# Fitting a nanobody to the helical face of ComFB

The site on competence protein ComFB from Bacillales poses a mixed chemical problem. Its helices display leucine, isoleucine and aromatic side chains among asparagines and charged residues, so a binder has to cover greasy surface without leaving polar groups buried and unpaired.

Target sequence: MTEPILVNVTEEIVHGLVRFLLFGPEYQTFCHCEKCEMEIAAYTLNRLPSNYVSTAEAREEVYNKLNNPIYISLLNKEIIRAIYAVGKSQNHS

Starting nanobody (VHH): QLQLVESGGGLVQPGGSLRLSCEASGFTSRVPVLYWYRQAPGKQRELVAFIKSDGSTFYADSVKGRFTISRDNAKNTVYLQMNSLRPEDTAIYYCVTFQLSSSGITFYWGKGTPVTVSS

Co-folded model of the target and the binder:
Amino acid sequence: MTEPILVNVTEEIVHGLVRFLLFGPEYQTFCHCEKCEMEIAAYTLNRLPSNYVSTAEAREEVYNKLNNPIYISLLNKEIIRAIYAVGKSQNHS
Amino acid sequence: QLQLVESGGGLVQPGGSLRLSCEASGFTSRVPVLYWYRQAPGKQRELVAFIKSDGSTFYADSVKGRFTISRDNAKNTVYLQMNSLRPEDTAIYYCVTFQLSSSGITFYWGKGTPVTVSS
């Protein structure tokens, strides 16, 4: 018996890409705390359409559907905007 | 085997020019977006520019008017032409891309190419 899942594919993608872009190979003195990551993700997610799914099959189908230039352009644009907006205003320790 | 390989970095005087290249090998199709990032020691990683598969571009404010990103589809290569270089452009420059597929998101980074702007 399989329990249904509820996953927002957009949230998975945004969390993955934000972490990747912030935590590149030359990063020792920059802020990589969970708070900054979450604020960037939240800023981004509020500006992108959600993609909720309830099965692994649907999750895979959405990932394939989103592999297109229009969505990737929007995703890229909104994440970069969020990094600049949050990074400039963040001051914490 | 999928790889991004940067080249073209070096030592240059202020006001000089360099052209960086990022060759994408092993990809079966054109990368949908390619980013140039740079990172100087002790500083935040900084987005420099990106180019999308449709040819549209983005530039950070710090490089607008001085840097031009372009690509050669036949060679699956992206270029960053850096003109009017300044000491603050000194950094390791990286090219970056990602792919979405049924297995999720996959990220690719180049090894980096150092650029030093100094008299």

All structures and binding changes here are computed predictions, not lab measurements. Mutations are always in the binder, and each variant is built on and compared with the template, meaning the best design so far.

## Variant 1

V31P, F58Y and S101G in the binder: predicted to be about on par with the template. The nanobody docks differently. In CDR2, Phe58 lay against target Ile80, whereas Tyr58 meets target Pro69. In CDR3, Ser101 grazed target Tyr63 and Asn64, whereas Gly101 makes a backbone hydrogen bond to target Arg59. CDR1 position 31 has no consistent partner either way. The starting design remains the template.

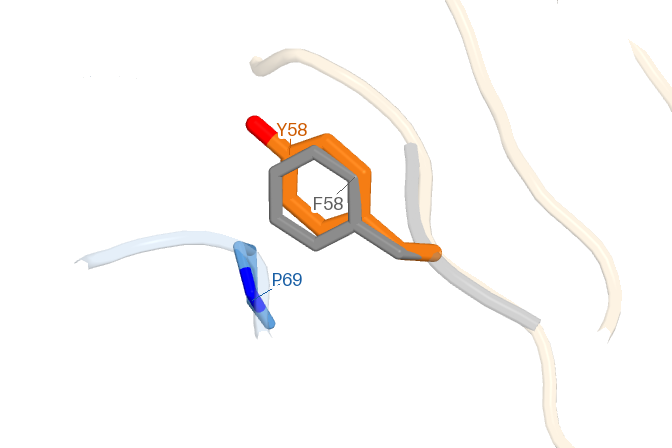
F58Y near target Pro69, with the old binder overlaid on the new pose, the old side chain gray, the new one orange and target residues blue. Here and below, any dashes link polar atoms that lie close in one sampled model; the text goes by what most predictions agree on, which may be fewer bonds.

## Variant 2

Following L100T, S101T and S102I, the complex is predicted to be less stable. In the template's CDR3, Leu100 nestles among target Ile13, Leu66, Asn67 and Tyr71, while Ser102 touches target Glu60. Their backbones hydrogen-bond to target Asn67 and Asn64, respectively. The variant cannot be placed reliably, but short, polar threonine plausibly fills the leucine's space poorly.

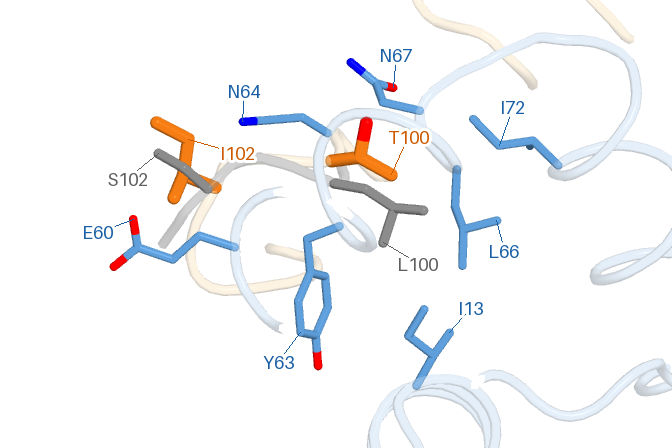
L100T and S102I overlaid on the template's pose, with target Ile13, Glu60, Tyr63, Asn64, Leu66, Asn67 and Ile72.

## Variant 3

With L100Q and S102K, the nanobody is expected to bind less readily. Lysine near target Glu60 looks attractive on paper, but no dependable docking emerges to support a salt bridge. Glutamine would put an amide in Leu100's largely nonpolar surroundings, although either mutation could be responsible.

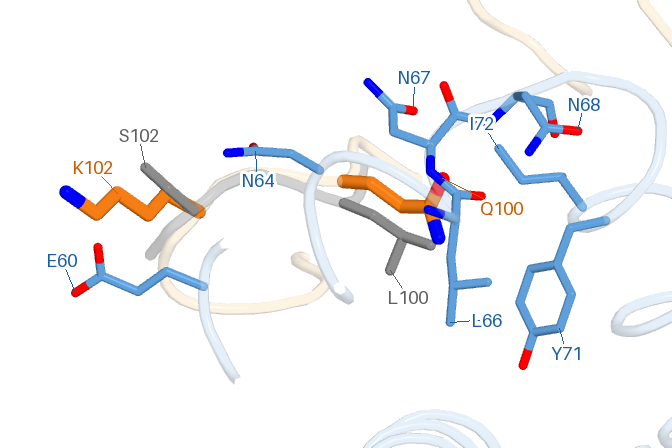
L100Q and S102K overlaid on the template's pose, with target Glu60, Asn64, Leu66, Asn67 and Tyr71.

## Variant 4

S101G alone in the binder: a poorer predicted binder than the template. Ser101 only brushes target Tyr63 and Asn64, and the variant's placement is uncertain, so contacts do not explain the loss. Glycine may loosen the loop, but any cost depends on context, since variant 1 tolerates it.

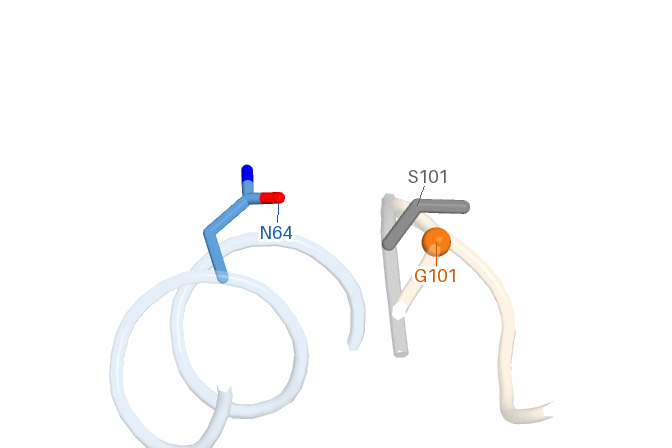
S101G overlaid on the template's pose, beside target Asn64.

## Variant 5

Following S53R, L100Q and G104Y, the modelled complex is less stable and has no trustworthy geometry. In the template, Ser53 in CDR2 skims target Pro69, and Gly104 in CDR3 skims target Tyr63. Losing Leu100's packing is the obvious suspect, though the added bulk at 53 and 104 may also matter.

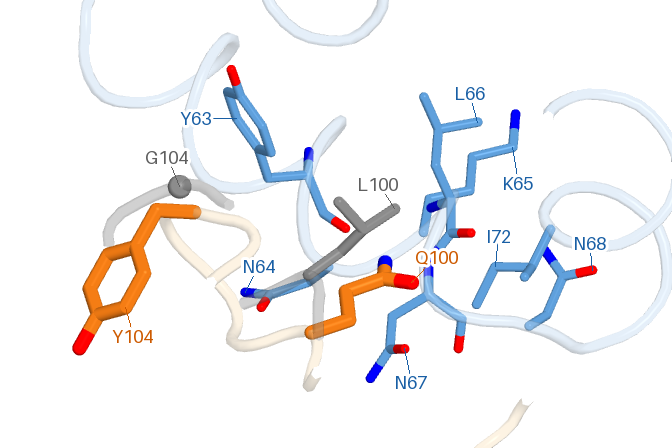
L100Q and G104Y overlaid on the template's pose, with target Tyr63 through Asn68 and Ile72.

## Variant 6

With Y35L and S101D, the nanobody is predicted to bind less readily. Tyr35 in CDR1 hydrogen-bonds to target Asn76, which a leucine side chain cannot do, and aspartate adds charge at the lightly engaged position 101. No clear binding mode emerges, and the two effects cannot be separated.

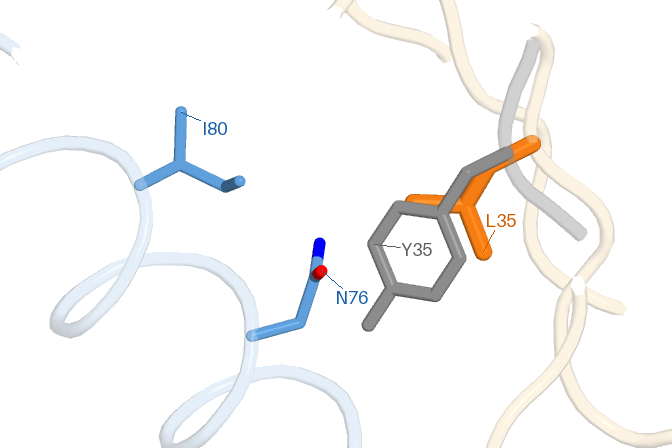
Y35L overlaid on the template's pose, with target Asn76 and Ile80.

## Variant 7

L100N and F107M in the binder: computed to bind more poorly than the template. Asparagine is close to leucine in size but polar, and methionine removes the CDR3 ring that rests on target Leu17 and Phe20. Both probably weaken hydrophobic packing, though the new contacts cannot be assigned.

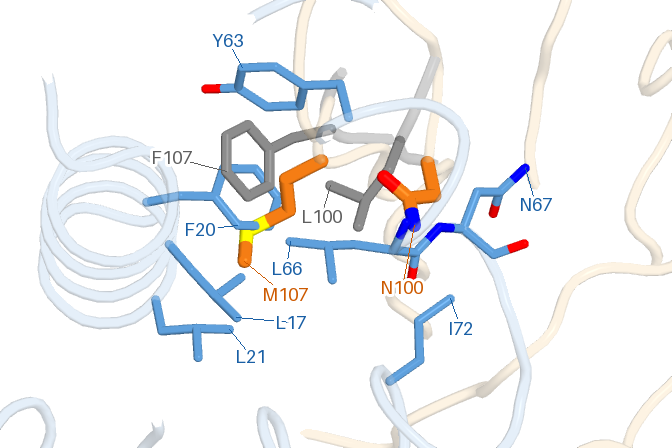
L100N and F107M overlaid on the template's pose, with target Leu17, Phe20, Leu21, Tyr63, Leu66 and Asn67.

## Variant 8

Following S101Y, S102Q and F107A, the complex is expected to be less stable, and its arrangement is uncertain. Alanine is probably too small to replace Phe107 over target Leu17 and Phe20. Enlarging both serines could also crowd the loop near target Glu60, Tyr63 and Asn64.

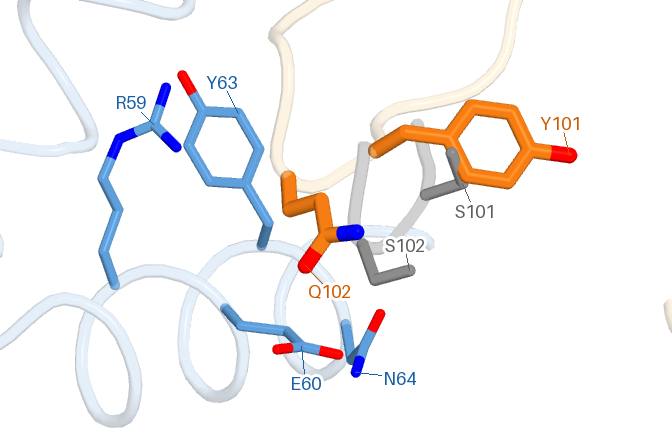
S102Q and S101Y, with target Arg59, Glu60, Tyr63 and Asn64.

## Variant 9

With T97M and L100S, the nanobody is modelled as binding less readily, without a convincing placement. Thr97 in CDR3 has no lasting target contact to lose. The simpler inference is that serine leaves Leu100's niche unfilled, although Met97 could disturb the loop indirectly.

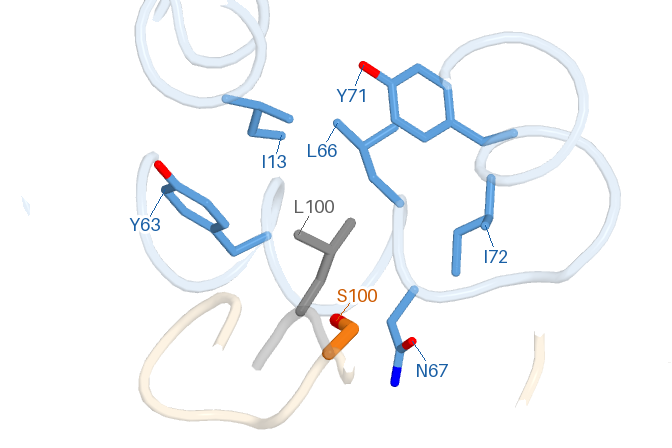
L100S overlaid on the template's pose, with target Ile13, Tyr63, Leu66, Asn67, Tyr71 and Ile72.

## Variant 10

F98W and L100F in the binder: predicted to fall below the template. Phe98 in CDR3 normally bridges target Leu17 and Ile72, close to Leu100's niche. Both replacements stay hydrophobic, yet no reliable docking results, which suggests that size and shape matter at one or both positions.

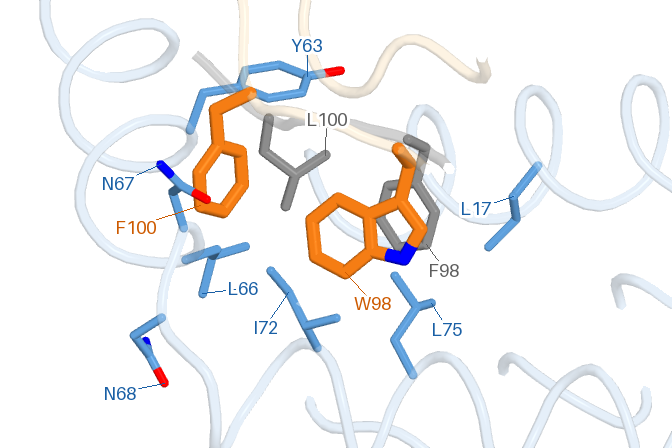
L100F and F98W overlaid on the template's pose, with target Leu17, Tyr63, Leu66, Ile72 and Leu75.

## Variant 11

Following F50H, the predicted complex is about equally stable. Phe50 in CDR2 presses against target Asn76 and Ile80, while the smaller, more polar histidine only just reaches them. Binder Leu100 meanwhile picks up target Ile72. Either that compensates or close packing at 50 is dispensable. The mutation is not kept.

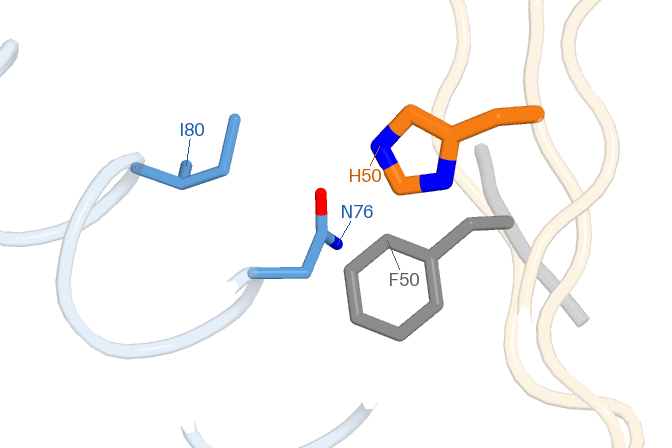
F50H, with target Asn76 and Ile80.

## Variant 12

With F98M, S101Q and I105Y, the nanobody is expected to bind much as before, though in a different orientation. Position 98 trades target Leu17 and Ile72 for Tyr63, CDR3 position 105 trades target Leu17 for Arg59 and Tyr63, and Gln101 finds no regular partner. The new packing may offset the old, and the template is unchanged.

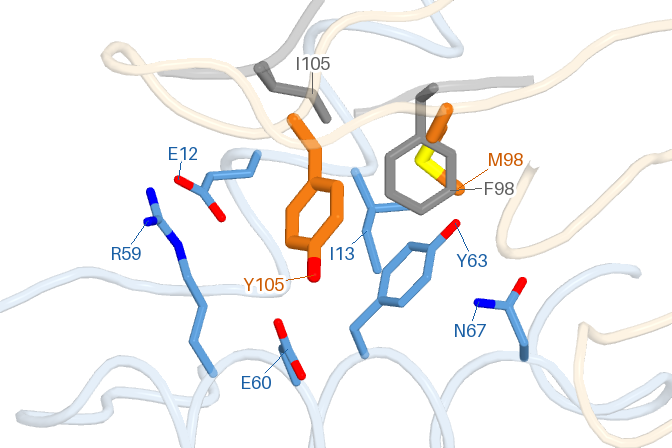
I105Y and F98M, with the old binder overlaid on the new pose, near target Ile13, Arg59, Glu60 and Tyr63.

## Variant 13

R30P and P32E in the binder: predicted to be a far better binder than the template. In CDR1, Pro32 touched target Ile72, and the longer Glu32 reaches target Pro69 as well. Position 30 has no persistent contact before or after, and binder Lys52 loses its packing against target Ser73.

These modest changes hardly explain so large a gain. Relocating the proline may shape CDR1 more favorably, but neither mutation is tested alone. Both carry forward in the new template.

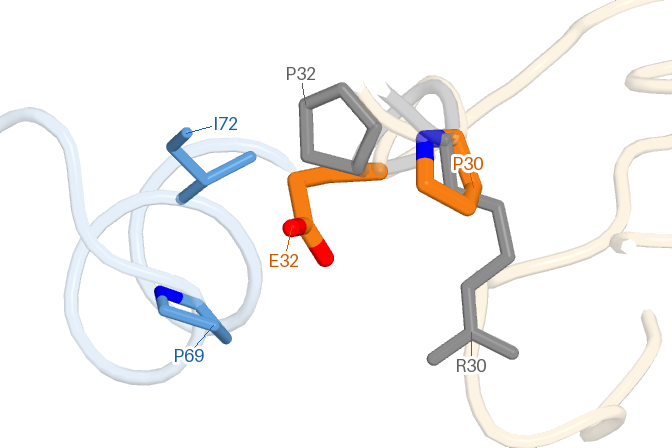
P32E and R30P, with target Pro69 and Ile72.

## Variant 14

Following F98L, the computed complex is less stable. In this template, Phe98 sits against target Leu17, Ile72 and Leu75. The variant docks differently, with Leu98 contacting target Tyr63 through packing and a backbone hydrogen bond. Methionine also left this hydrophobic patch in variant 12, so the phenyl ring seems particularly suited to it.

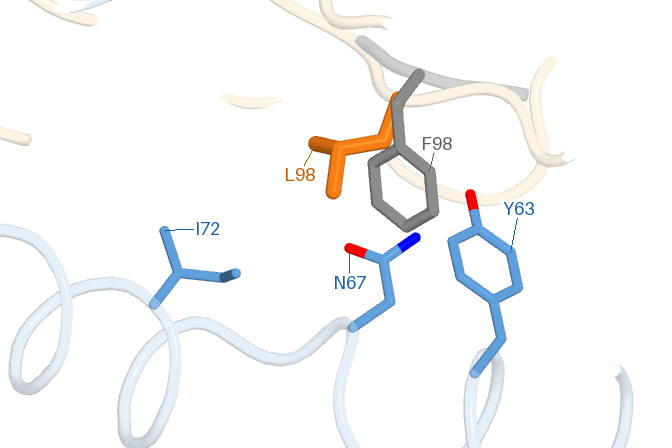
F98L, with the old binder overlaid on the new pose, near target Tyr63, Asn67 and Ile72.

## Variant 15

With K52N, G104V and I105G, the nanobody is predicted to bind far less readily. Asn52 in CDR2 touches target Ser73 but lacks lysine's hydrogen bond to it. Position 104 loses light contact with target Arg59 and Tyr63, as does 105 with target Ile13, Leu17 and Tyr63.

The binder also shifts: Val33 moves from target Asn76 to Ile72, Tyr37 leaves target Leu21 to join Tyr35 on target Phe20, and Gln44 leaves target Phe30. Moving the glycine may distort CDR3, but the cause is not isolated.

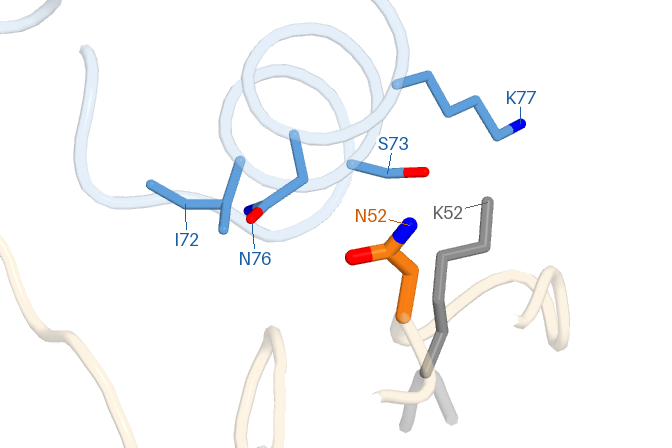
K52N, with target Ile72, Ser73, Asn76 and Lys77.

## Variant 16

K52L in the binder: a better predicted binder than the template. Leucine gives up the hydrogen bond to target Ser73 and lies against Ser73, Asn76 and Lys77 on that helix. It plausibly covers their carbon atoms while removing a positive charge near target Lys77.

The binder shifts much as in variant 15, with the same losses elsewhere, so the shift alone is unlikely to explain the gain. Val33 gains target Ile72, Tyr35 gains target Phe20, and framework Tyr37 hydrogen-bonds to that phenylalanine's backbone. K52L joins the template.

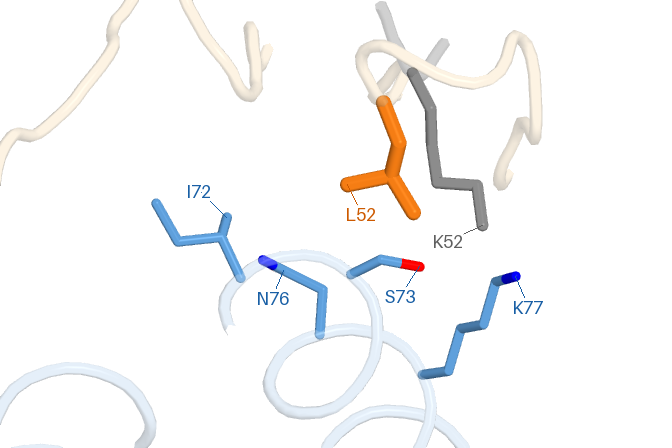
K52L, with target Ile72, Ser73, Asn76 and Lys77.

## Variant 17

Following S101H, S102V and G104Y, the modelled complex is far less stable. Val102 still meets target Glu60 but loses the backbone hydrogen bond to target Asn64. His101 and Tyr104 merely graze target Tyr63, and binder Leu100 loses its packing on that ring. Bulkier residues may force the loop tip out of shape while adding little contact.

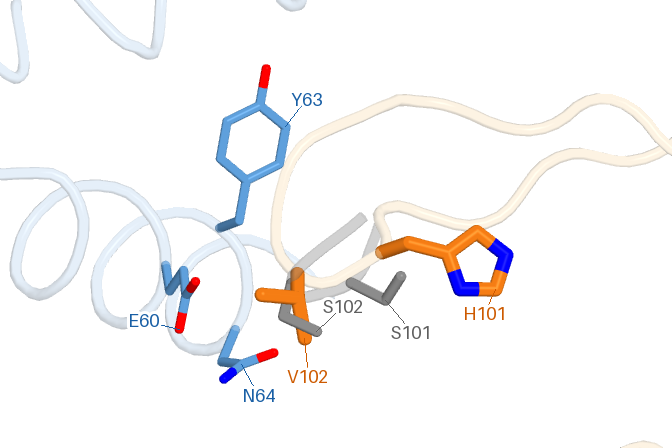
S102V and S101H, with target Glu60, Tyr63 and Asn64.

## Variant 18

With V96M, S101G and I105L, the nanobody is expected to bind more readily. Ile105 only brushed target Tyr63, whereas Leu105 settles onto target Gly16 and Leu17, where glycine's lack of a side chain presumably leaves room. In CDR3, Met96 keeps valine's contact with target Phe20, and Gly101 stays peripheral.

Elsewhere, binder Tyr37 gains target Phe23, binder Leu47 gains target Leu21, and binder Gln99 hydrogen-bonds to target Asn67. Binder Tyr35 and Phe58 release target Phe20 and Tyr84, respectively. No single mutation can be credited, and all three enter the template, including the S101G that was unfavorable alone in variant 4.

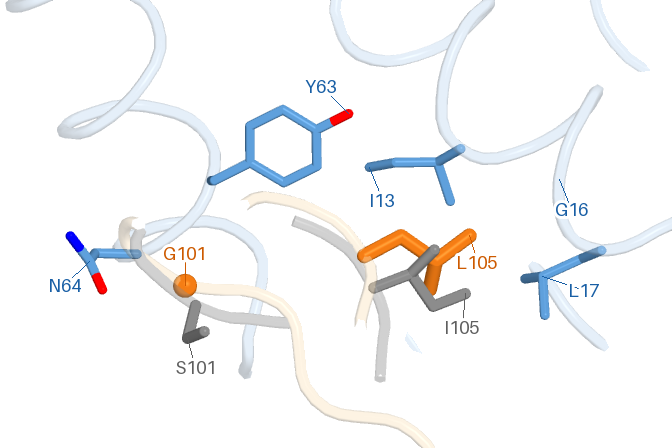
I105L and S101G, with target Ile13, Gly16, Leu17, Tyr63 and Asn64.

## Variant 19

L100N and G104V in the binder: predicted to be far poorer than the template, with no credible docking. Leu100 is by now enclosed by target Ile13, Tyr63, Leu66, Asn67, Tyr71 and Ile72, while Gly104 only skims target Arg59 and Tyr63. Burying an amide in that pocket is probably costly, and valine may also strain the turn. Neither mutation is kept.

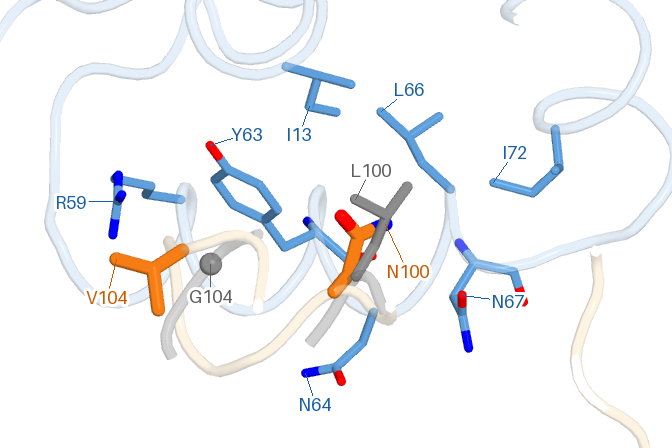
L100N and G104V overlaid on the template's pose, with target Ile13, Arg59, Tyr63, Leu66, Asn67 and Ile72.

## The best design and what ComFB wants

Variant 18 is the best overall and is predicted to bind far better than the start. It carries R30P, P32E, K52L, V96M, S101G and I105L.

Final sequence: QLQLVESGGGLVQPGGSLRLSCEASGFTSPVEVLYWYRQAPGKQRELVAFILSDGSTFYADSVKGRFTISRDNAKNTVYLQMNSLRPEDTAIYYCMTFQLGSSGLTFYWGKGTPVTVSS

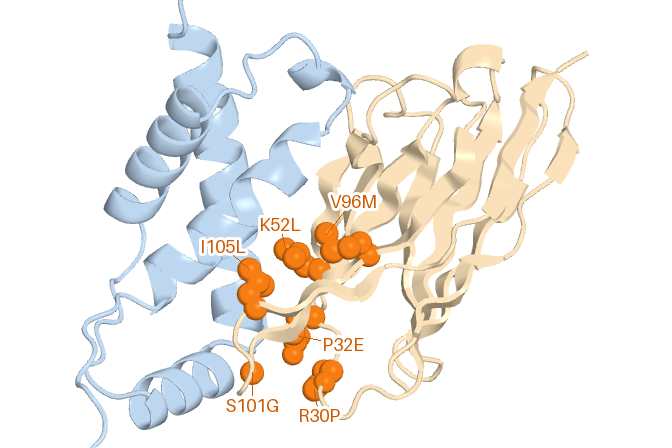
The whole final complex, with the target pale blue, the binder pale orange and side chains that differ from the start as orange spheres.

The predictions favor a closely fitted hydrophobic CDR3: leucine at 100 in the pocket around target Ile13, Leu66 and Tyr71, and phenylalanine at 98 across target Leu17 and Ile72. Binder Met96, Leu105, Phe107 and framework Trp109 together cover the target's Gly16, Leu17 and Phe20.

Along the target helix from Pro69 to Ile80, they favor leucine over lysine at binder position 52, and Glu32 together with Pro30, while position 50 accepts phenylalanine or histidine. Hydrogen bonds complete the fit, from binder Tyr35, Gln99 and Ser102 to target Asn76, Asn67 and Asn64, and from binder Tyr37 and the Leu47 main chain to the target backbone at Phe20 and Phe23.

The predictions argue against leucine at 98 and, on the evidence of combined mutations only, against polar or aromatic residues at 100, removing the rings at 35 or 107, and adding bulk at 102 or 104. The favored binder keeps its CDR3 tip small and puts its larger nonpolar side chains where they can rest on the helices.